The target is a RimI-like ribosomal protein S18 acetylase from Bacteroidota: MISLWSTCEGNVPNLQFPHNGVLHMVYRKGVSYDLEQIQILALSSWSQLQNDLSPENWQRLFKSLSNRETYVELLEKSCSFVCENTDKELIGMAFLVSSGNPTDIFLSEWCYIRYVSVAPEFAGRGIGRRLVEKCIELAKETREQTIALHTSEIMHQARHIYESLGFTVLREIEPRNGKKYWLYTLDIA

The starting binder is a nanobody: EVQLVESGGGVVQPGGSLRLSCAASGFTIQFFSMYWYRQAAGIERELIASITFLGRINYADSVKGRFTISRDNSENTMYLQMNSLRAEDTGLYYCVKPQLPRSDGEPLSFVWGQGTLVTVSS

Predicted starting complex, target first:
């Protein structure tokens, strides 16, 4: 017997959720004062993977995401873009690292995008796409020739965004946290 | 597996107090915005309190000053302290979290608990 208090799964259209209306968002460059919110946003965005990873791999990822120095270095050595909601909360971010900063997977001649993050309750609103577009615009303005990034097989929305913007898979790279990762590039010259 | 289990509901007289709990499992409550909804009989569910992943708290005007939302991250539990209860506060109270879409193009969805009943009557 269905009680008078049945769950809302069968009657979603009558629900009022925060952020169901027009959301005014501001896109701006990140600054050092954003550090604390950037750390929390990274943890919020990536904690969605907890159930997709083994406990050991989740702890490894969590420890990496919790490393404050990572974000201090990114704020100092890259151009960051953030998305603020009307309450001045950071709900999205991305970092563009210029060419000349190679890693184990990124060539010296590539610029690259790191830590594309969107708060879970703001998913599906085009925020991630807009942030990546900001990175592409800046790369064109600074005359970069190739933009690279990497992402996991379980990041379905992120992969769709990158591919729709013209990124193509260059190669599979070594698994990380037990998942396949793909290296993507976009030629902009 | 993500689960939300509400507890602490009951029968109370007008002017009384109750504390609701929402025990979360399968995710870390600290990193998600969390919501309290209530539903009176025959009425649509109403958002009454929220706490964002950054810690910002919001209340519906109908409960502001009487209800307090909080989280205990070490217990992975959210709370709703309800004071100065009124007859119109009677209803089924739910805790809710956002769920990231797994498929391209899917809208944002939410995970709901089963609810805990609060009855305010003399």
């Amino acid at each position: 017997m269905i009680s008078l208090w049945s769950t809302c799964e069968g009657n979603v259209p009558n629900l009022q959720f925060p952020h169901n209306g027009v959301l005014h968002m501001v896109y701006r460059k990140g600054v050092s004062y954003d550090l604390e919110q950037i750390q929390i946003l990274a943890l919020s965005s990536w904690s969605q993977l907890q159930n997709d990873l083994s406990p050991e791999n989740w702890q490894r990822l969590f420890k990496s995401l919790s490393n404050r120095e990572t974000y201090v270095e990114l704020l100092e050595k890259s151009c960051s873009f953030v998305c603020e909601n009307t309450d001045k909360e950071l709900i999205g971010m991305a970092f563009l690292v210029s060419s000349g900063n190679p890693t184990d997977i990124f060539l010296s001649e590539w610029c690259y995008i790191r830590y594309v993050s969107v708060a879970p309750e703001f998913a599906g609103r085009g925020i991630g796409r807009r942030l990546v577009e900001k990175c592409i615009e800046l790369a064109k303005e600074t005359r970069e020739q190739t933009i690279a990034l990497h992402t996991s097989e379980i990041m379905h929305q992120a992969r769709h965004i990158y591919e729709s913007l013209g990124f193509t898979v260059l190669r599979e790279i070594e698994p990380r946290n037990g998942k396949k990762y793909w290296l993507y590039t976009l030629d902009i010259a | 597996e993500v689960q939300l289990v509400e507890s602490g509901g009951g029968v109370v007289q007008p002017g009384g107090s109750l504390r609701l709990s929402c025990a979360a499992s399968g995710f870390t409550i600290q990193f998600f915005s969390m919501y309290w909804y209530r539903q009176a009989a025959g009425i649509e569910r109403e958002l009454i309190a929220s706490i964002t992943f950054l810690g910002r708290i919001n209340y519906a005007d109908s409960v502001k000053g009487r209800f307090t939302i909080s989280r205990d991250n070490s217990e992975n539990t959210m709370y709703l302290q309800m004071n100065s209860l009124r007859a119109e506060d009677t209803g089924l109270y739910y805790c809710v979290k956002p769920q990231l879409p797994r498929s391209d193009g899917e809208p944002l969805s939410f995970v709901w608990g089963q609810g805990t009943l609060v009855t305010v009557s003399s």

The site combines helical surface, including target I40, L41, S44, S47 and Q48, with loops that carry target L15 to P18 and the acidic D87, E89 and E121. The nanobody meets it with all three CDRs and part of its framework. Numbering is sequential along each chain and follows no antibody scheme. All structures and effects here are computed predictions, evaluated at the interface rather than measured. Each step makes one mutation in the reference, the best design so far.

The first step, R to F at position 102 in CDR3, is predicted to weaken binding. The arginine forms a salt bridge with target D52, whereas the phenylalanine only grazes target H156, and the binder shifts. The ring probably finds too little surface to repay the lost charge pairing. The starting design remains the reference.

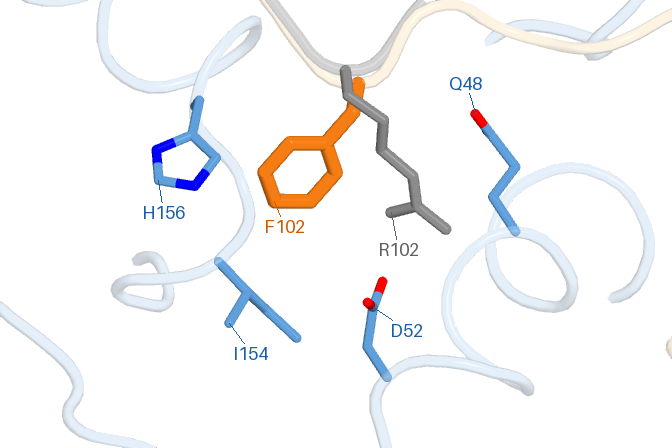
R to F at position 102 near target Q48, D52 and H156, with the old side chain gray, the new one orange and target residues blue. Throughout, dashed lines are the polar contacts of just the one model drawn; the text goes by what most predictions agree on, which may be fewer bonds.

Changing N to K at position 58 in CDR2 leaves computed binding about level. The asparagine has no consistent partner, and the lysine gains a salt bridge to target D87. However, the binder moves, losing the packing of its F31 on target S44 and its W112 on target L15. These losses may cancel the gain, and N58 stays.

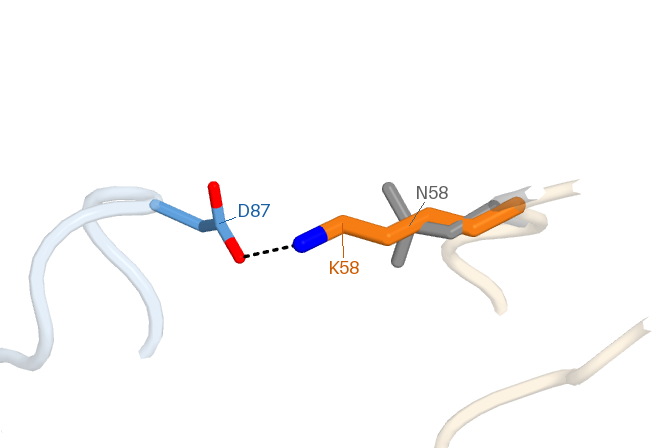
N to K at position 58, beside target D87.

With L to V at position 54 in CDR2, the design scores about the same as the reference. Leucine lies against target Q37, I40 and E89, while the shorter valine keeps only E89. Binder F53 picks up target E121, but binder T52 and D104 lose their hydrogen bonds to target E89 and H160. The mutation is set aside.

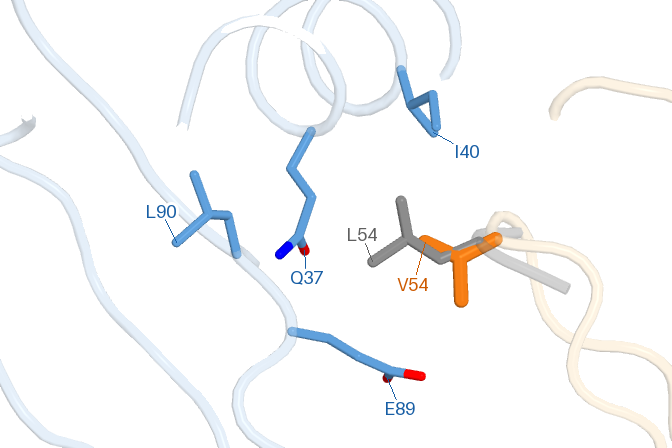
L to V at position 54, with target Q37, I40, E89 and L90.

Replacing S with M at position 103 in CDR3 makes no clear difference to the calculation. The serine just brushes target Q157, and the methionine settles on no partner, although the pose moves. A larger hydrophobic side chain seems to offer little without a surface to cover, so the serine is retained.

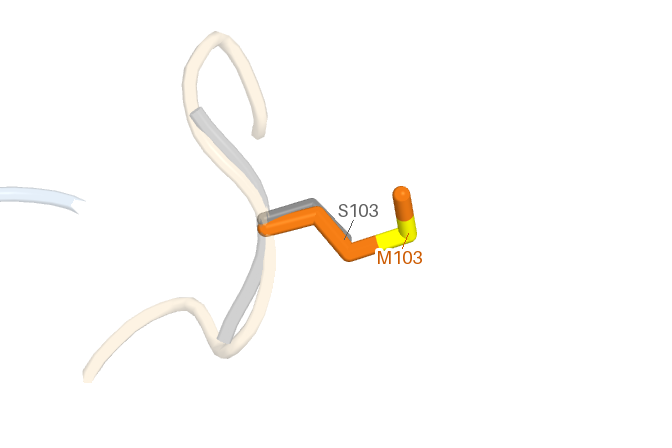
S to M at position 103, with no target residue near enough to draw.

The mutation G to T at position 26 in CDR1 is neither favored nor disfavored by the calculation. Threonine preserves the backbone hydrogen bond to target N51 and adds a side-chain bond, while binder F31 stops packing against target S44. A new hydrogen bond often gains little because it replaces bonds to water, which may apply here. The reference is unchanged.

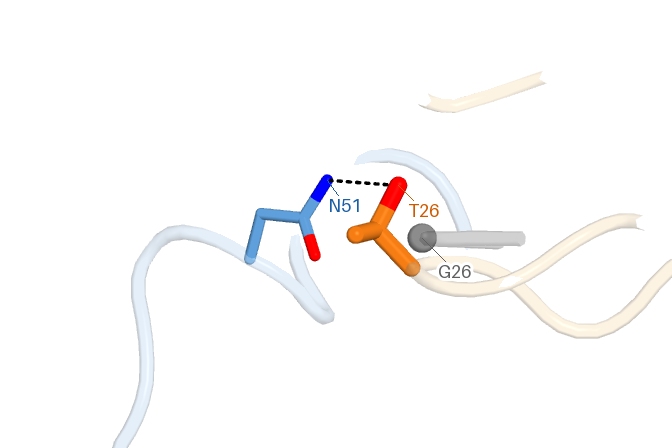
G to T at position 26, next to target N51.

On changing S to H at position 33 in CDR1, computed binding goes down sharply. The serine hydrogen-bonds to target E121, and with histidine the binder can no longer be placed reliably. The likely reason is that a small hydroxyl fits beside this carboxylate where a ring is too bulky. Serine stays.

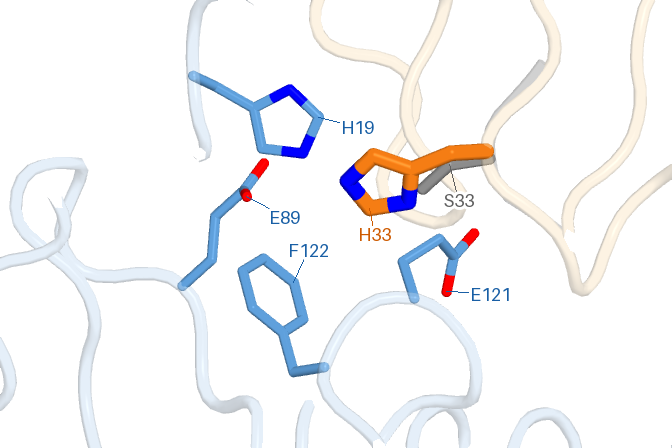
S to H at position 33, among target H19, E89, E121 and F122.

Next, F to Y at position 31 in CDR1 scores on a par with the reference. Both rings rest on target L43, S44 and F62, and the backbone hydrogen bond to S44 persists. Tyrosine loses contact with target S47, and binder W112 loses target L15. The added hydroxyl finds no evident partner and is not carried forward.

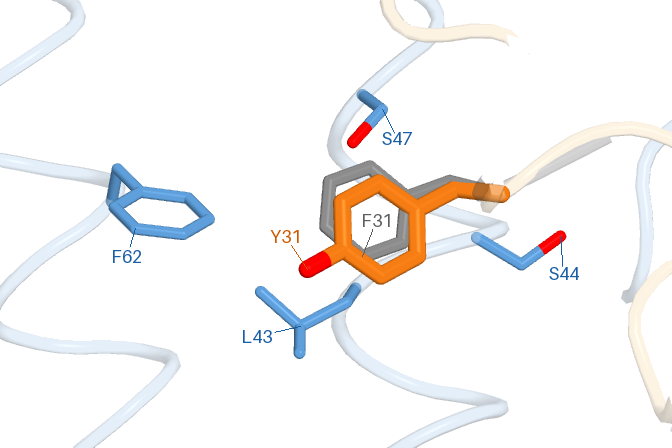
F to Y at position 31, with target L43, S44, S47 and F62.

The calculation strongly disfavors L to W at position 108 in CDR3. Leucine sits against target E121, but the tryptophan variant yields no trustworthy binding arrangement. As at position 33, crowding near E121 is a plausible cause, though there are no dependable new contacts to confirm it. The leucine is kept.

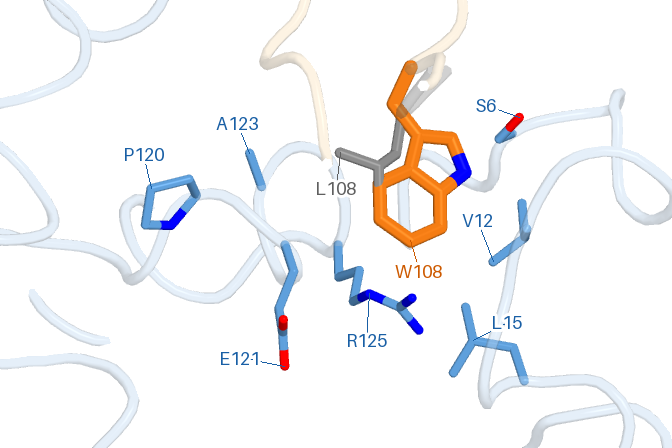
L to W at position 108, near target L15, P120, E121 and R125.

A design with F to I at position 53 in CDR2 is predicted to bind far more weakly. The phenylalanine covers a largely hydrophobic patch of target I40, L41, S44 and A119. With isoleucine, the position of the whole binder becomes uncertain. This suggests that hydrophobicity alone is insufficient and the patch needs the broad, flat ring, which stays.

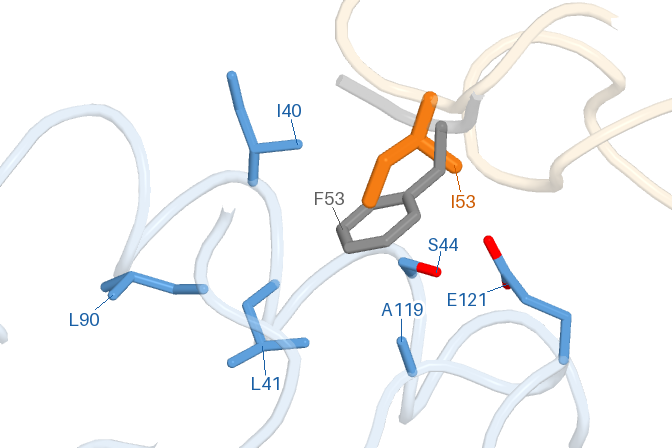
F to I at position 53, with target I40, L41, S44 and A119.

Computed binding also falls steeply for L to E at position 54. The leucine's packing against target Q37, I40 and E89 gives way to a complex that cannot be modelled with confidence. Glutamate would put negative charge beside the acidic E89 and the nonpolar I40, probably incurring both repulsion and a cost for shedding water. It is discarded.

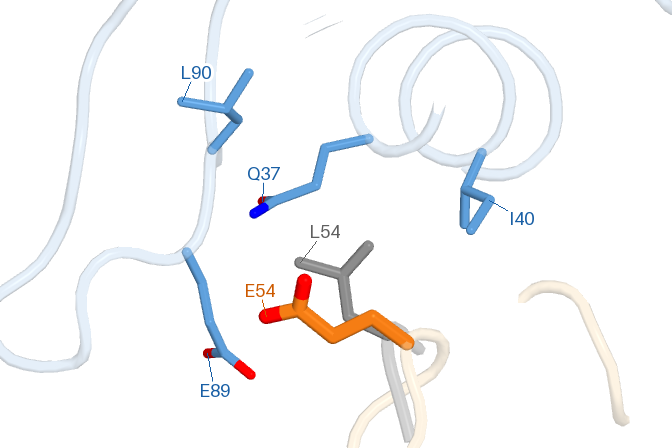
L to E at position 54, laid onto the earlier design's pose beside target Q37, I40, E89 and L90.

Trying L to F at position 54 leaves predicted binding essentially unchanged. The ring holds target I40 and E89 but lets go of Q37. As the binder shifts, its F53 gains target E121, while its F31 and W112 lose packing on target S44 and L15. An aromatic ring evidently fits without a net benefit, so the reference stands.

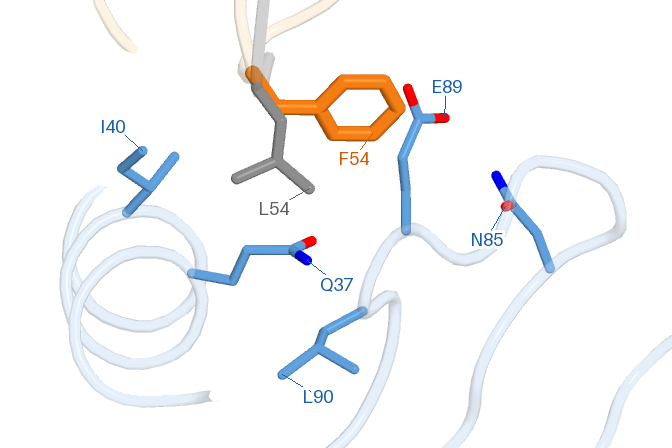
L to F at position 54, with target Q37, I40, N85, E89 and L90.

The mutation L to Y at position 54 is predicted to strengthen binding. Tyrosine keeps the leucine's contacts with target Q37, I40 and E89, extends to L90, and hydrogen-bonds to the backbones of Q37 and L90. The pose adjusts, costing binder T52 its bond to target E89 and binder F31 its packing on target S44. Since phenylalanine brings no gain, the hydroxyl is the likely source, bridging a target helix and loop. This design becomes the reference.

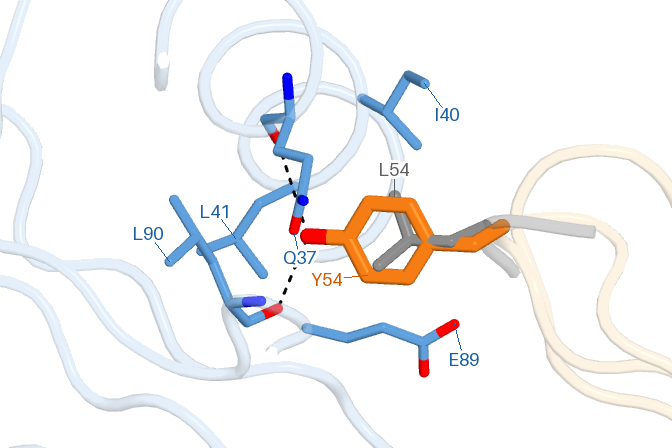
L to Y at position 54, among target Q37, I40, L41, E89 and L90.

Built on that design, Y to D at position 35 in CDR1 scores below the reference. The tyrosine rests on target P18, whereas aspartate only skims target H19. Binder L47 and F110 also lose their hold on target P18 and F17, suggesting that the ring supports a wider hydrophobic cluster around this loop. Y35 is retained.

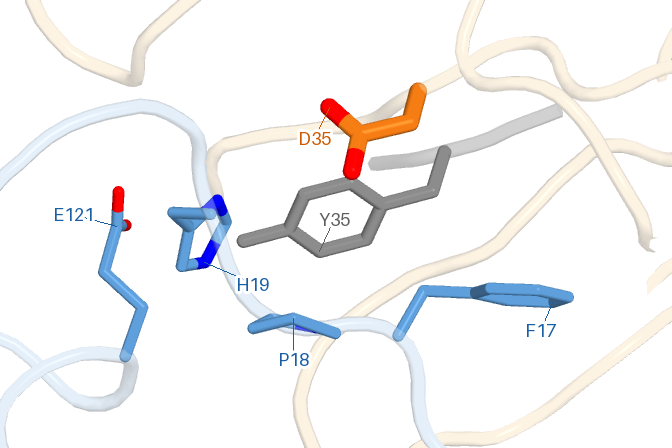
Y to D at position 35, with target F17, P18, H19 and E121.

Exchanging P for R at position 107 in CDR3 has little effect on computed binding. Proline makes only glancing contact with target C8, and arginine finds no lasting partner. Binder E1 also loses a backbone hydrogen bond to target N51. The new charge appears to go unused, and the proline stays.

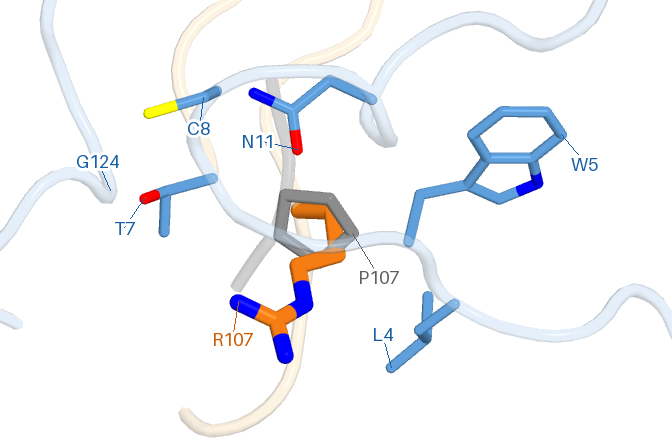
P to R at position 107, near target W5, T7, C8 and N11.

With L to A at position 100 in CDR3, computed binding goes up. Leucine presses against target Q48 and P120, while alanine only lightly meets these and A123. Elsewhere, binder W112 gains packing on target F17. The local contacts do not explain the improvement, though removing bulk may let the rest of the interface settle. This design becomes the reference.

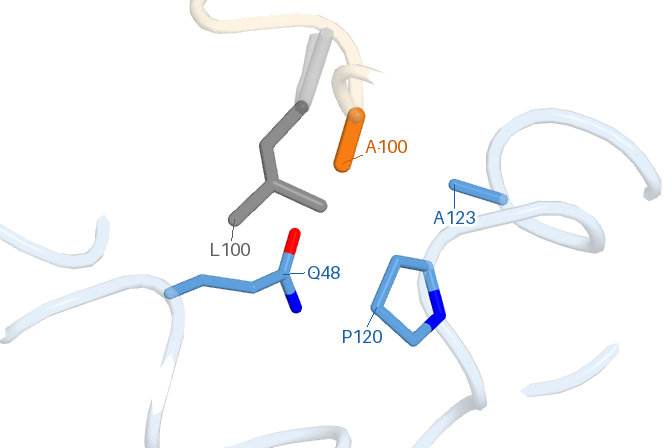
L to A at position 100, beside target Q48, P120 and A123.

Changing F to M at position 31 is disfavored by the calculation. Methionine keeps the packing on target L43, S47 and F62 and the backbone hydrogen bond to S44, and binder L47 gains target Q16, so the contacts reveal no clear cause. Because tyrosine is tolerated here, a rigid aromatic ring may suit this patch better than a flexible chain. Phenylalanine is kept.

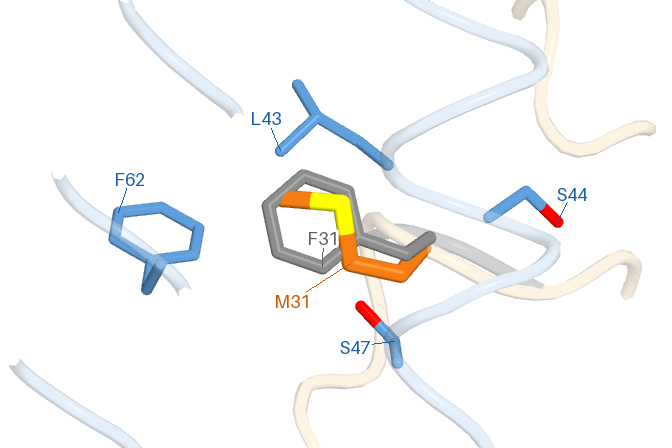
F to M at position 31, with target L43, S44, S47 and F62.

The best design carries L to Y at position 54 and L to A at position 100. Its interface is modelled with confidence, and it is predicted to bind much more tightly than the start: EVQLVESGGGVVQPGGSLRLSCAASGFTIQFFSMYWYRQAAGIERELIASITFYGRINYADSVKGRFTISRDNSENTMYLQMNSLRAEDTGLYYCVKPQAPRSDGEPLSFVWGQGTLVTVSS

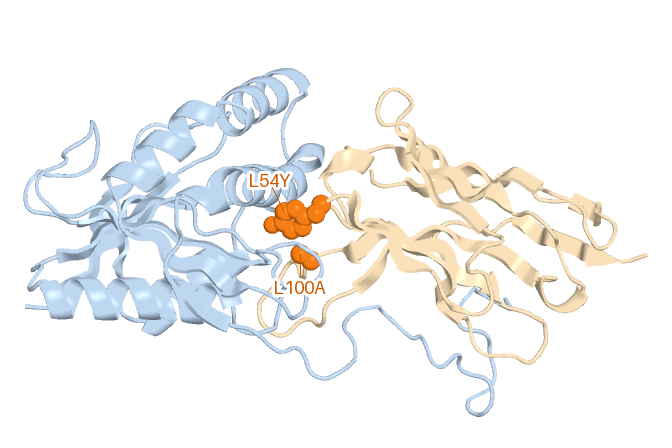
The whole final complex, with the target pale blue, the binder pale orange and side chains that differ from the start as orange spheres.

Against this target, the predictions favor aromatic side chains on the helical surface: binder F31 on target L43 and F62, binder F53 on target I40, L41 and A119, and binder Y54 reaching the backbones of target Q37 and L90. They also favor keeping the cluster of binder Y35, Y37, L47, F110 and W112 around the target loop from L15 to P18. Small residues suit binder positions 33, where serine bonds to target E121, and 100, where alanine scores above leucine. In the final model, binder R56 pairs with target D87 and E89. Arginine is also preferred to phenylalanine at binder position 102, although its initial salt bridge is absent from that model.

The predictions argue against added bulk at binder positions 33 and 108 beside target E121, acidic residues at 35 and 54, and loss of the ring at 31 or 53. The substitutions tried at 26, 58, 103 and 107 bring no computed gain, even where they add a hydrogen bond or salt bridge, so a new contact is best judged together with what changes across the rest of the interface.